Q: What is the target?

A: It is an Hpt domain-containing protein from Georgenia, possibly just one domain of the full protein. The binder is a nanobody, and its site lies across the target's helices. Nothing here comes from a binding measurement: the structures and effects are all predictions.

Q: Here are the sequences, numbered sequentially along each chain rather than by an antibody scheme.

Target: MSTVLDLGALRVLEDDLGHHAARDFAGRYLAELPSRIARLHRAVRDGDIEEGYAAALSLSSTSGMVGAVVVARLSRGFAVAARHGLGWPAARALGDLSAAARVTCTELATALATPAPPSHVVSRLPG

Starting nanobody: DVQLVESGGGLVQAGGSLGLSCAASGTIFKDNTMGWYRQAPGKQREMVATSIGGKYLVYADSAKGRFTISRDNAKNTVYLQMNSLKPEDTAVYYCNYWSFSGSGGLTDYWGQGTQVTVSS

Folding the sequences together gives this model.
Amino acid sequence: MSTVLDLGALRVLEDDLGHHAARDFAGRYLAELPSRIARLHRAVRDGDIEEGYAAALSLSSTSGMVGAVVVARLSRGFAVAARHGLGWPAARALGDLSAAARVTCTELATALATPAPPSHVVSRLPG
Amino acid sequence: DVQLVESGGGLVQAGGSLGLSCAASGTIFKDNTMGWYRQAPGKQREMVATSIGGKYLVYADSAKGRFTISRDNAKNTVYLQMNSLKPEDTAVYYCNYWSFSGSGGLTDYWGQGTQVTVSS
Repeated sequence: MSTVLDLGALRVLEDDLGHHAARDFAGRYLAELPSRIARLHRAVRDGDIEEGYAAALSLSSTSGMVGAVVVARLSRGFAVAARHGLGWPAARALGDLSAAARVTCTELATALATPAPPSHVVSRLPG
Repeated sequence: DVQLVESGGGLVQAGGSLGLSCAASGTIFKDNTMGWYRQAPGKQREMVATSIGGKYLVYADSAKGRFTISRDNAKNTVYLQMNSLKPEDTAVYYCNYWSFSGSGGLTDYWGQGTQVTVSS
């Protein structure tokens, strides 16, 4: 039972896109995660509100789709602050985001490495 | 600090094969990610293949079925075996290393690049 990753979201993504496309999306999410986080960190460091909004929104949206719920929530906080002129969340919030991303990366990569097809076939039958 | 040493590039005929390697040294974190990117003239750098945390392999569509990424954790070395090469694969290939540190900060390093040229 994970506090940073909702595997149910990955199942919903599989229902929407199919098994292979969903895993491909999630894998690419992981490959791009560091650049998205770095983009947000740079925008906050540089006081670039427009770039920070774009970075935060992109990170929040993609994280939500793969079930990275803590990363999604924290990055949405940056997007909301940027949109409404509220100033950035405290510096601690960037650290919390990166820490959540670290755990999320490990957990999602592990979930993707675990085959799911036999369970998917079984769950279709009992219905 | 992480240093990346790439090797294995060169000139090869279409249909041929080539193997790349990248050795990482310095302050290496256990849950690091290493991968290969490429940049053709006039194009943006693009991911080719990545070994995420040593747990999951991701390939670009252009690489699937032809390229294989593998990793030797003891040597902190990642490999890219490229088969059935096409002229479109001509590019500078870059090794990439990233990891979230113990404090949650991102460390991100790039190699100097190695040229791969595929002649028709």

Each mutant is compared with the parent, the best design so far. What happens with I52P, W98Y and F100Y together?

A: The binder's I52, in CDR2, rests on target L30 and A31. In CDR3, W98 meets target P34 and C105, and F100 meets target I37, A101 and R102. The mutant comes out far behind in the prediction, with no reliable pose. Three hydrophobic contact residues change at once, so none can be singled out.

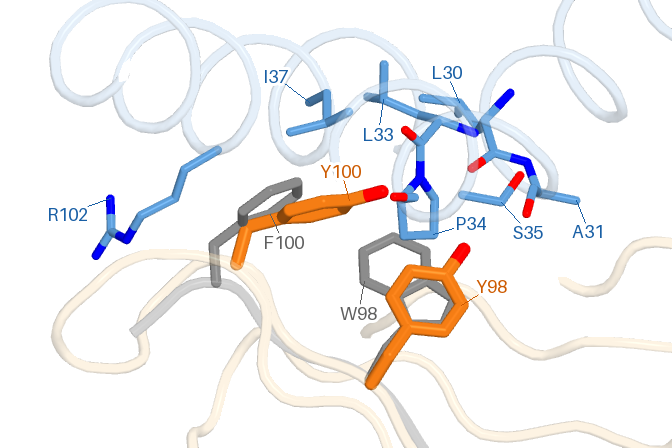
F100Y and W98Y laid onto the parent's pose near target P34, I37 and R102, with old side chains gray, new ones orange and target residues blue. Here and below, any dashes link polar atoms that lie close in one sampled model; the text counts only contacts that most of the models share.

Q: What about D108Y?

A: D108, in CDR3, has no consistent target contact. Predicted affinity increases, and this mutant becomes the parent. The tyrosine lies against target P34, while the binder's F100 gains contact with that proline and its L106 reaches target A38. A ring probably suits this nonpolar surface better than a carboxylate.

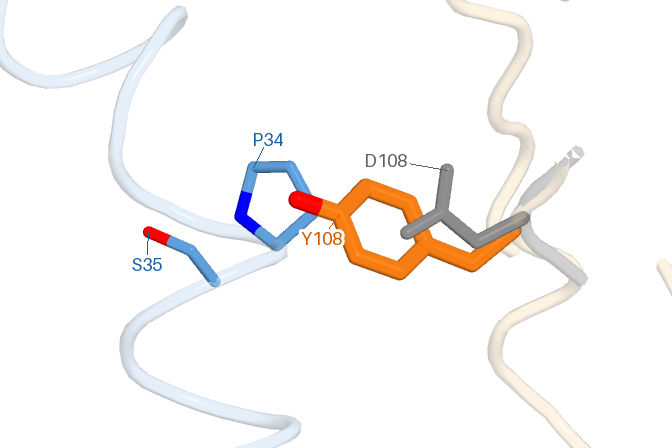
D108Y beside target P34 and S35.

Q: And G102R?

A: This CDR3 glycine makes no lasting contact. The mutant underperforms in silico. The new arginine presses against the target's own R102, and binder G104 gains a backbone hydrogen bond to target S98, but binder L106 loses target A38. Bringing two positive charges together may outweigh the gains.

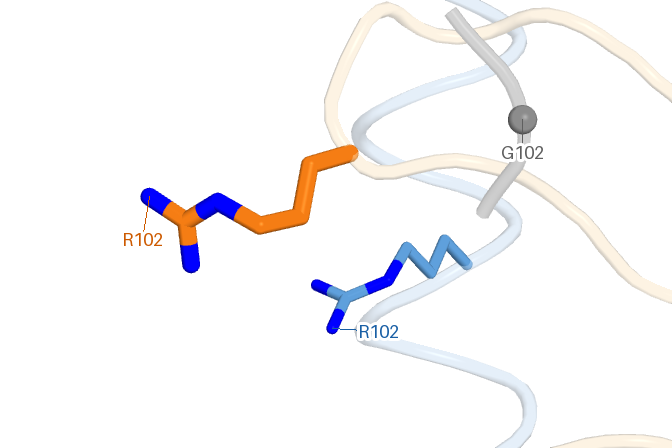
G102R near target R102, with the parent laid onto the mutant's pose.

Q: How does Y108L fare?

A: The binder's Y108 sits on target P34. The mutant is about level by the score, so tyrosine stays. Leucine only grazes target A38, and binder Y59 loses a backbone hydrogen bond to target R28. An aromatic ring seems optional here; part of the earlier gain may have come from removing aspartate.

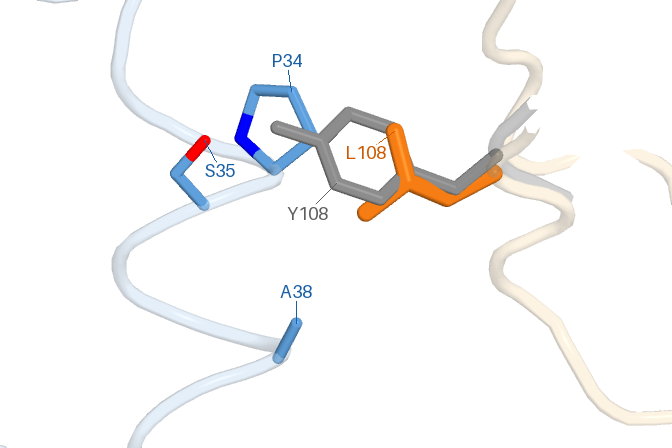
Y108L with target P34, S35 and A38.

Q: What does D31N do?

A: D31, in CDR1, just brushes target R102. Predicted affinity decreases. Asparagine holds no steady contact, and packing is lost between binder I52, F100 and L106 and target A31, P34 and A38, respectively. The amide keeps the size but removes the charge, suggesting that attraction to the arginine matters.

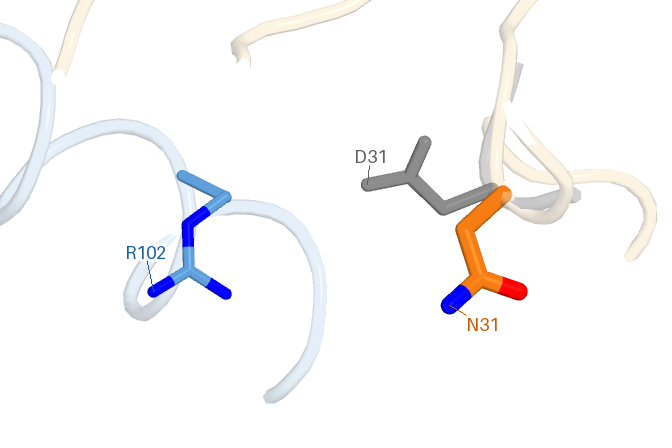
D31N near target R102.

Q: And D31S?

A: The same aspartate at the edge of target R102 gives way to a small hydroxyl side chain. This mutant is inferior by the score. Serine makes no regular contact, binder K55 loses target A109, and binder F100 loses target L33 and P34. Both neutral replacements fit the idea that a negative charge helps seat the nanobody.

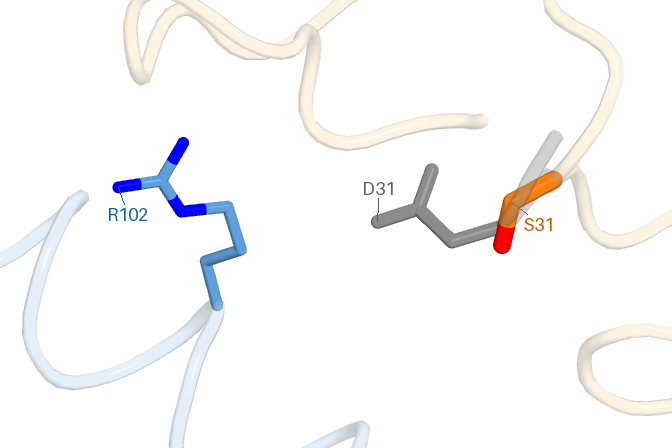
D31S near target R102.

Q: What about I52T?

A: The binder's I52 covers target L30 and A31. Predicted affinity decreases sharply, and no dependable pose emerges. Threonine is also branched, but smaller and polar, so this patch probably needs a fuller hydrophobic side chain.

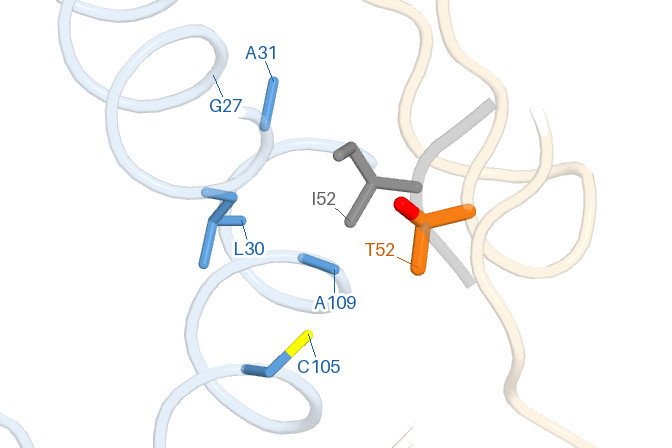
I52T laid onto the parent's pose near target L30 and A31.

Q: What comes of combining D31N, F100L and L106V?

A: In the parent, D31 skims target R102, F100 contacts target L33, P34, I37, A101 and R102, and L106 lies on target P34 and A38. The mutant underperforms badly in silico, and its placement is uncertain. D31N was already unfavorable alone, and shrinking two hydrophobic residues may add to the cost.

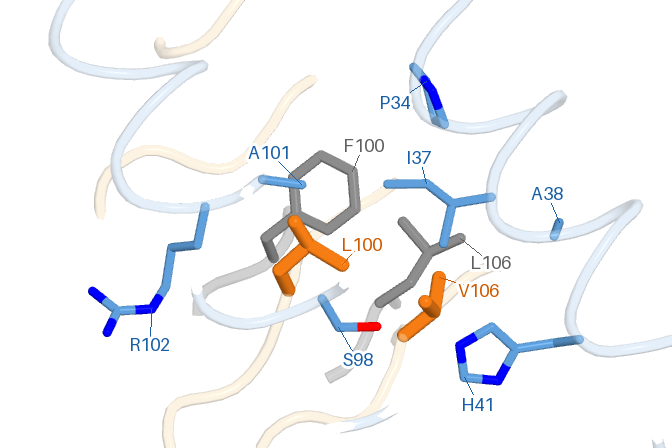
F100L and L106V near target P34, I37, A38 and R102.

Q: How about F100M?

A: The binder's F100 nestles among target L33, P34, I37, A101 and R102. The mutant comes out far behind in the prediction. Methionine reaches the same residues, and although binder Y59 loses its bond to target R28, Y108L tolerated that loss. The contacts therefore explain little; a flat, rigid ring may fill the space better than a flexible chain.

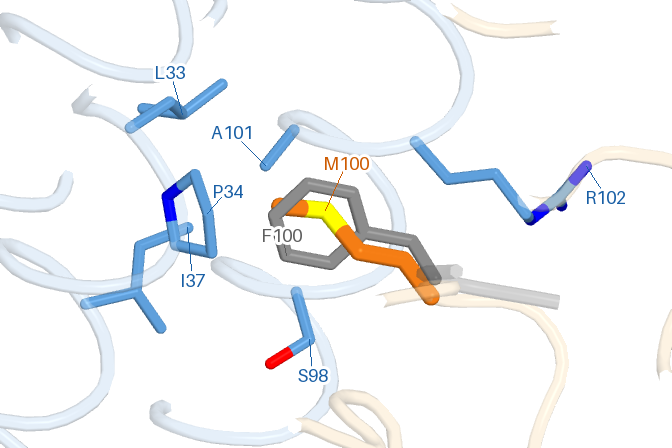
F100M among target L33, P34, I37, A101 and R102.

Q: And Y56D with F100H and Y108G?

A: Y56, in CDR2, touches target G27 and L112, F100 occupies the hollow by target I37, and Y108 covers target P34. The mutant is greatly inferior by the score, without a trustworthy pose. Losing nonpolar surface in both loops is a plausible cause, though the edits cannot be separated.

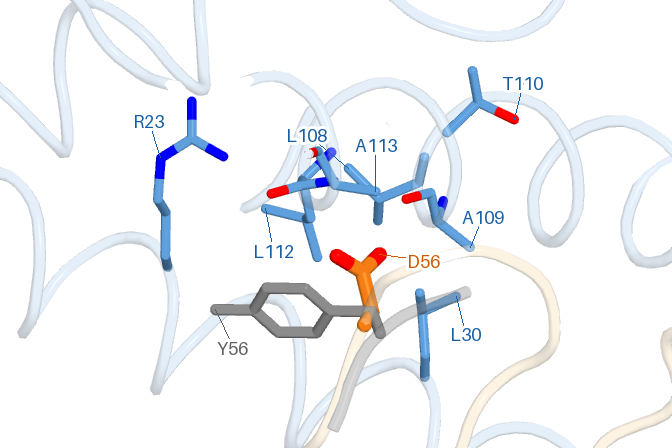
Y56D laid onto the parent's pose near target A109, L112 and A113.

Q: What does F100L do alone?

A: The phenylalanine spans from target L33, P34 and I37 to target A101 and R102. Predicted affinity decreases steeply. Leucine keeps only the A101 and R102 side. Together with the methionine result, this suggests that the pocket needs the ring's size and shape as well as hydrophobicity.

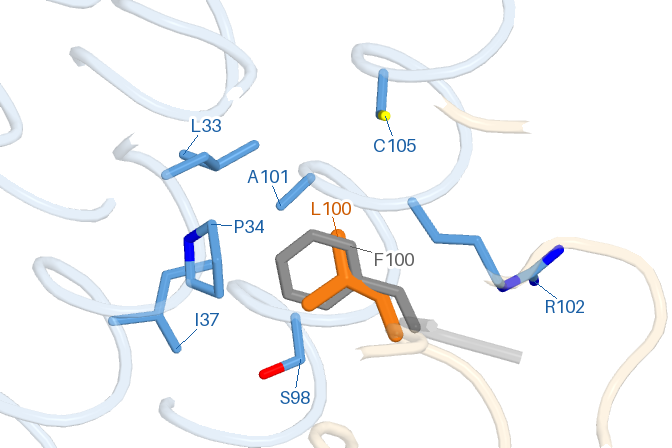
F100L among target L33, P34, I37, A101 and R102.

Q: What about T107S?

A: T107, in CDR3, has no stable contact with the target. The mutant outperforms the parent in silico and replaces it. Serine has no stable contact either, so the interface offers no explanation. Dropping the methyl group might help the loop settle.

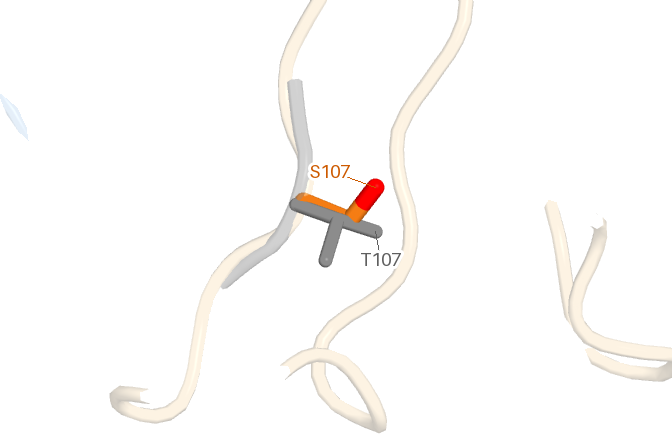
T107S, with no target residue close enough to be drawn.

Q: How do Y56I, V58N and S101H fare together?

A: In CDR2, Y56 leans on target L112 and V58 on target G27 and R28, while S101 in CDR3 grazes target R102. The mutant is far inferior by the score and has no convincing pose. Disturbed CDR2 packing could be responsible, but no edit is isolated.

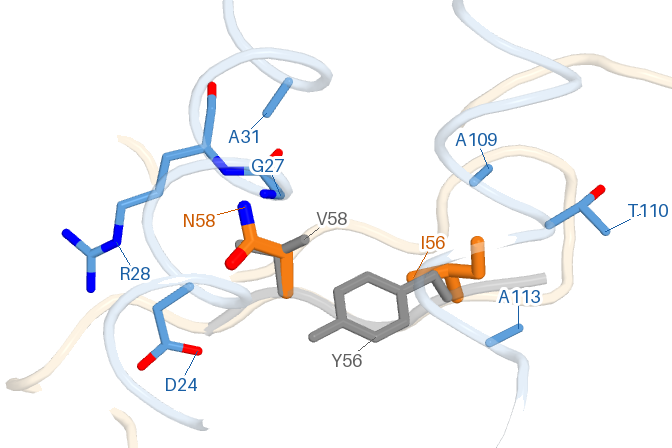
Y56I and V58N laid onto the parent's pose near target G27, R28 and A113.

Q: And G53L with S101H and G102R?

A: Neither G53 in CDR2 nor G102 in CDR3 holds a contact, and S101 only brushes target R102. The mutant comes out ahead in the prediction and becomes the parent. L53 packs against target C105 and T106, and binder F100 gains target S98. H101 still only brushes target R102, while the new arginine again lies against that like charge. Since G102R alone was unfavorable in an earlier parent, leucine's added packing is a plausible contributor, but the gain belongs to the combination.

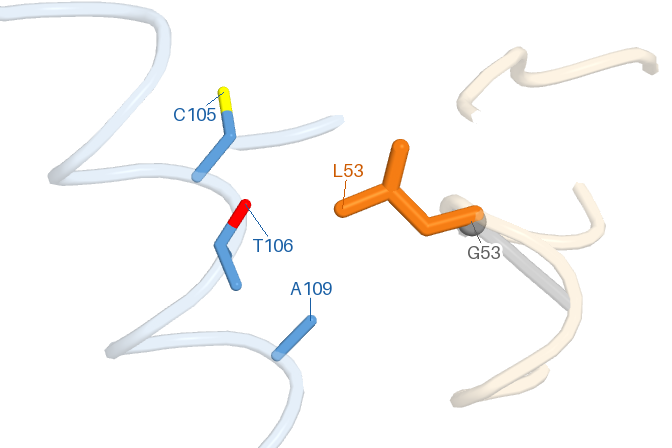
G53L beside target C105, T106 and A109.

Q: What happens with K55R, S107P and Y108D?

A: K55, in CDR2, rests on target A109 and hydrogen-bonds to target T110. S107 has no steady contact, and Y108 covers target P34, S35 and A38. The mutant underperforms by a wide margin in silico. R55 keeps the hydrogen bond but loses the packing, P107 makes no steady contact, and D108 retains only target P34. Binder Y56 gains target A113, while F100 loses target S98. Restoring aspartate reverses a favorable edit, though the arginine or a proline-stiffened loop may also contribute.

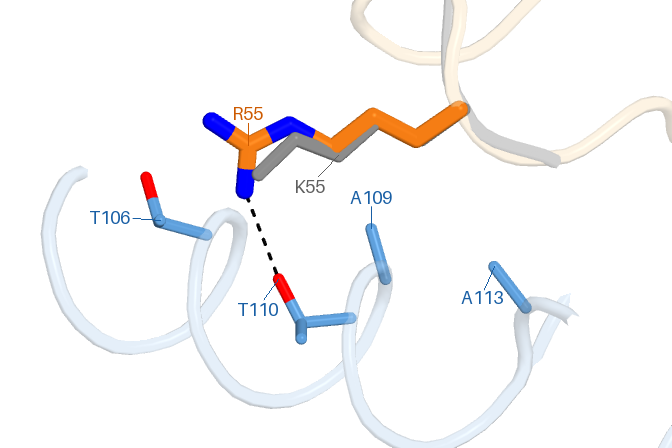
K55R near target A109 and T110.

Q: Which design is best overall?

A: The one carrying G53L, S101H, G102R, T107S and D108Y. It comes out far ahead of the start in the prediction, with a confidently modelled interface.

Final nanobody: DVQLVESGGGLVQAGGSLGLSCAASGTIFKDNTMGWYRQAPGKQREMVATSILGKYLVYADSAKGRFTISRDNAKNTVYLQMNSLKPEDTAVYYCNYWSFHRSGGLSYYWGQGTQVTVSS

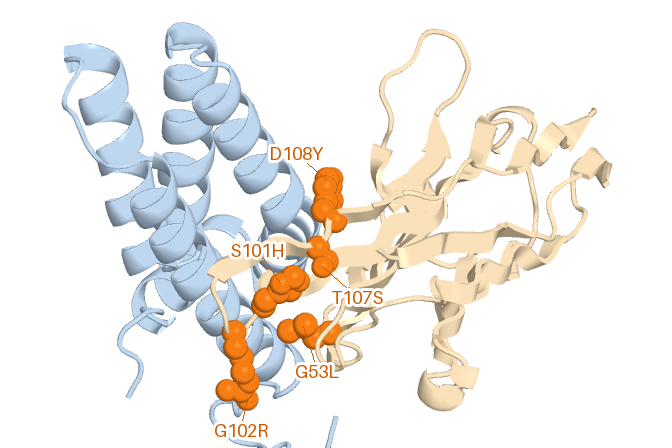
The final complex, with the target pale blue, the binder pale orange and side chains that differ from the start as orange spheres.

Q: What does this target want from a binder?

A: The predictions favor a hydrophobic center: binder F100 between target L33, P34, I37 and A101, and binder I52 on target L30 and A31. Binder W98 and L106 add packing on target P34, as does position 108, where tyrosine or leucine serves. In CDR2, L53, Y56 and V58 extend the packing, though none was changed alone. Serine is preferred to threonine at binder position 107, for unclear reasons.

At the rim, they favor a negative charge at binder position 31, which forms a salt bridge with target R102 in the final model. There, binder D61 and K64 also pair with target R28 and D24, and binder K55 bonds to target T110.

They argue against methionine or leucine at binder position 100, threonine at 52, asparagine or serine at 31, aspartate at 108, and arginine at 102 without accompanying changes.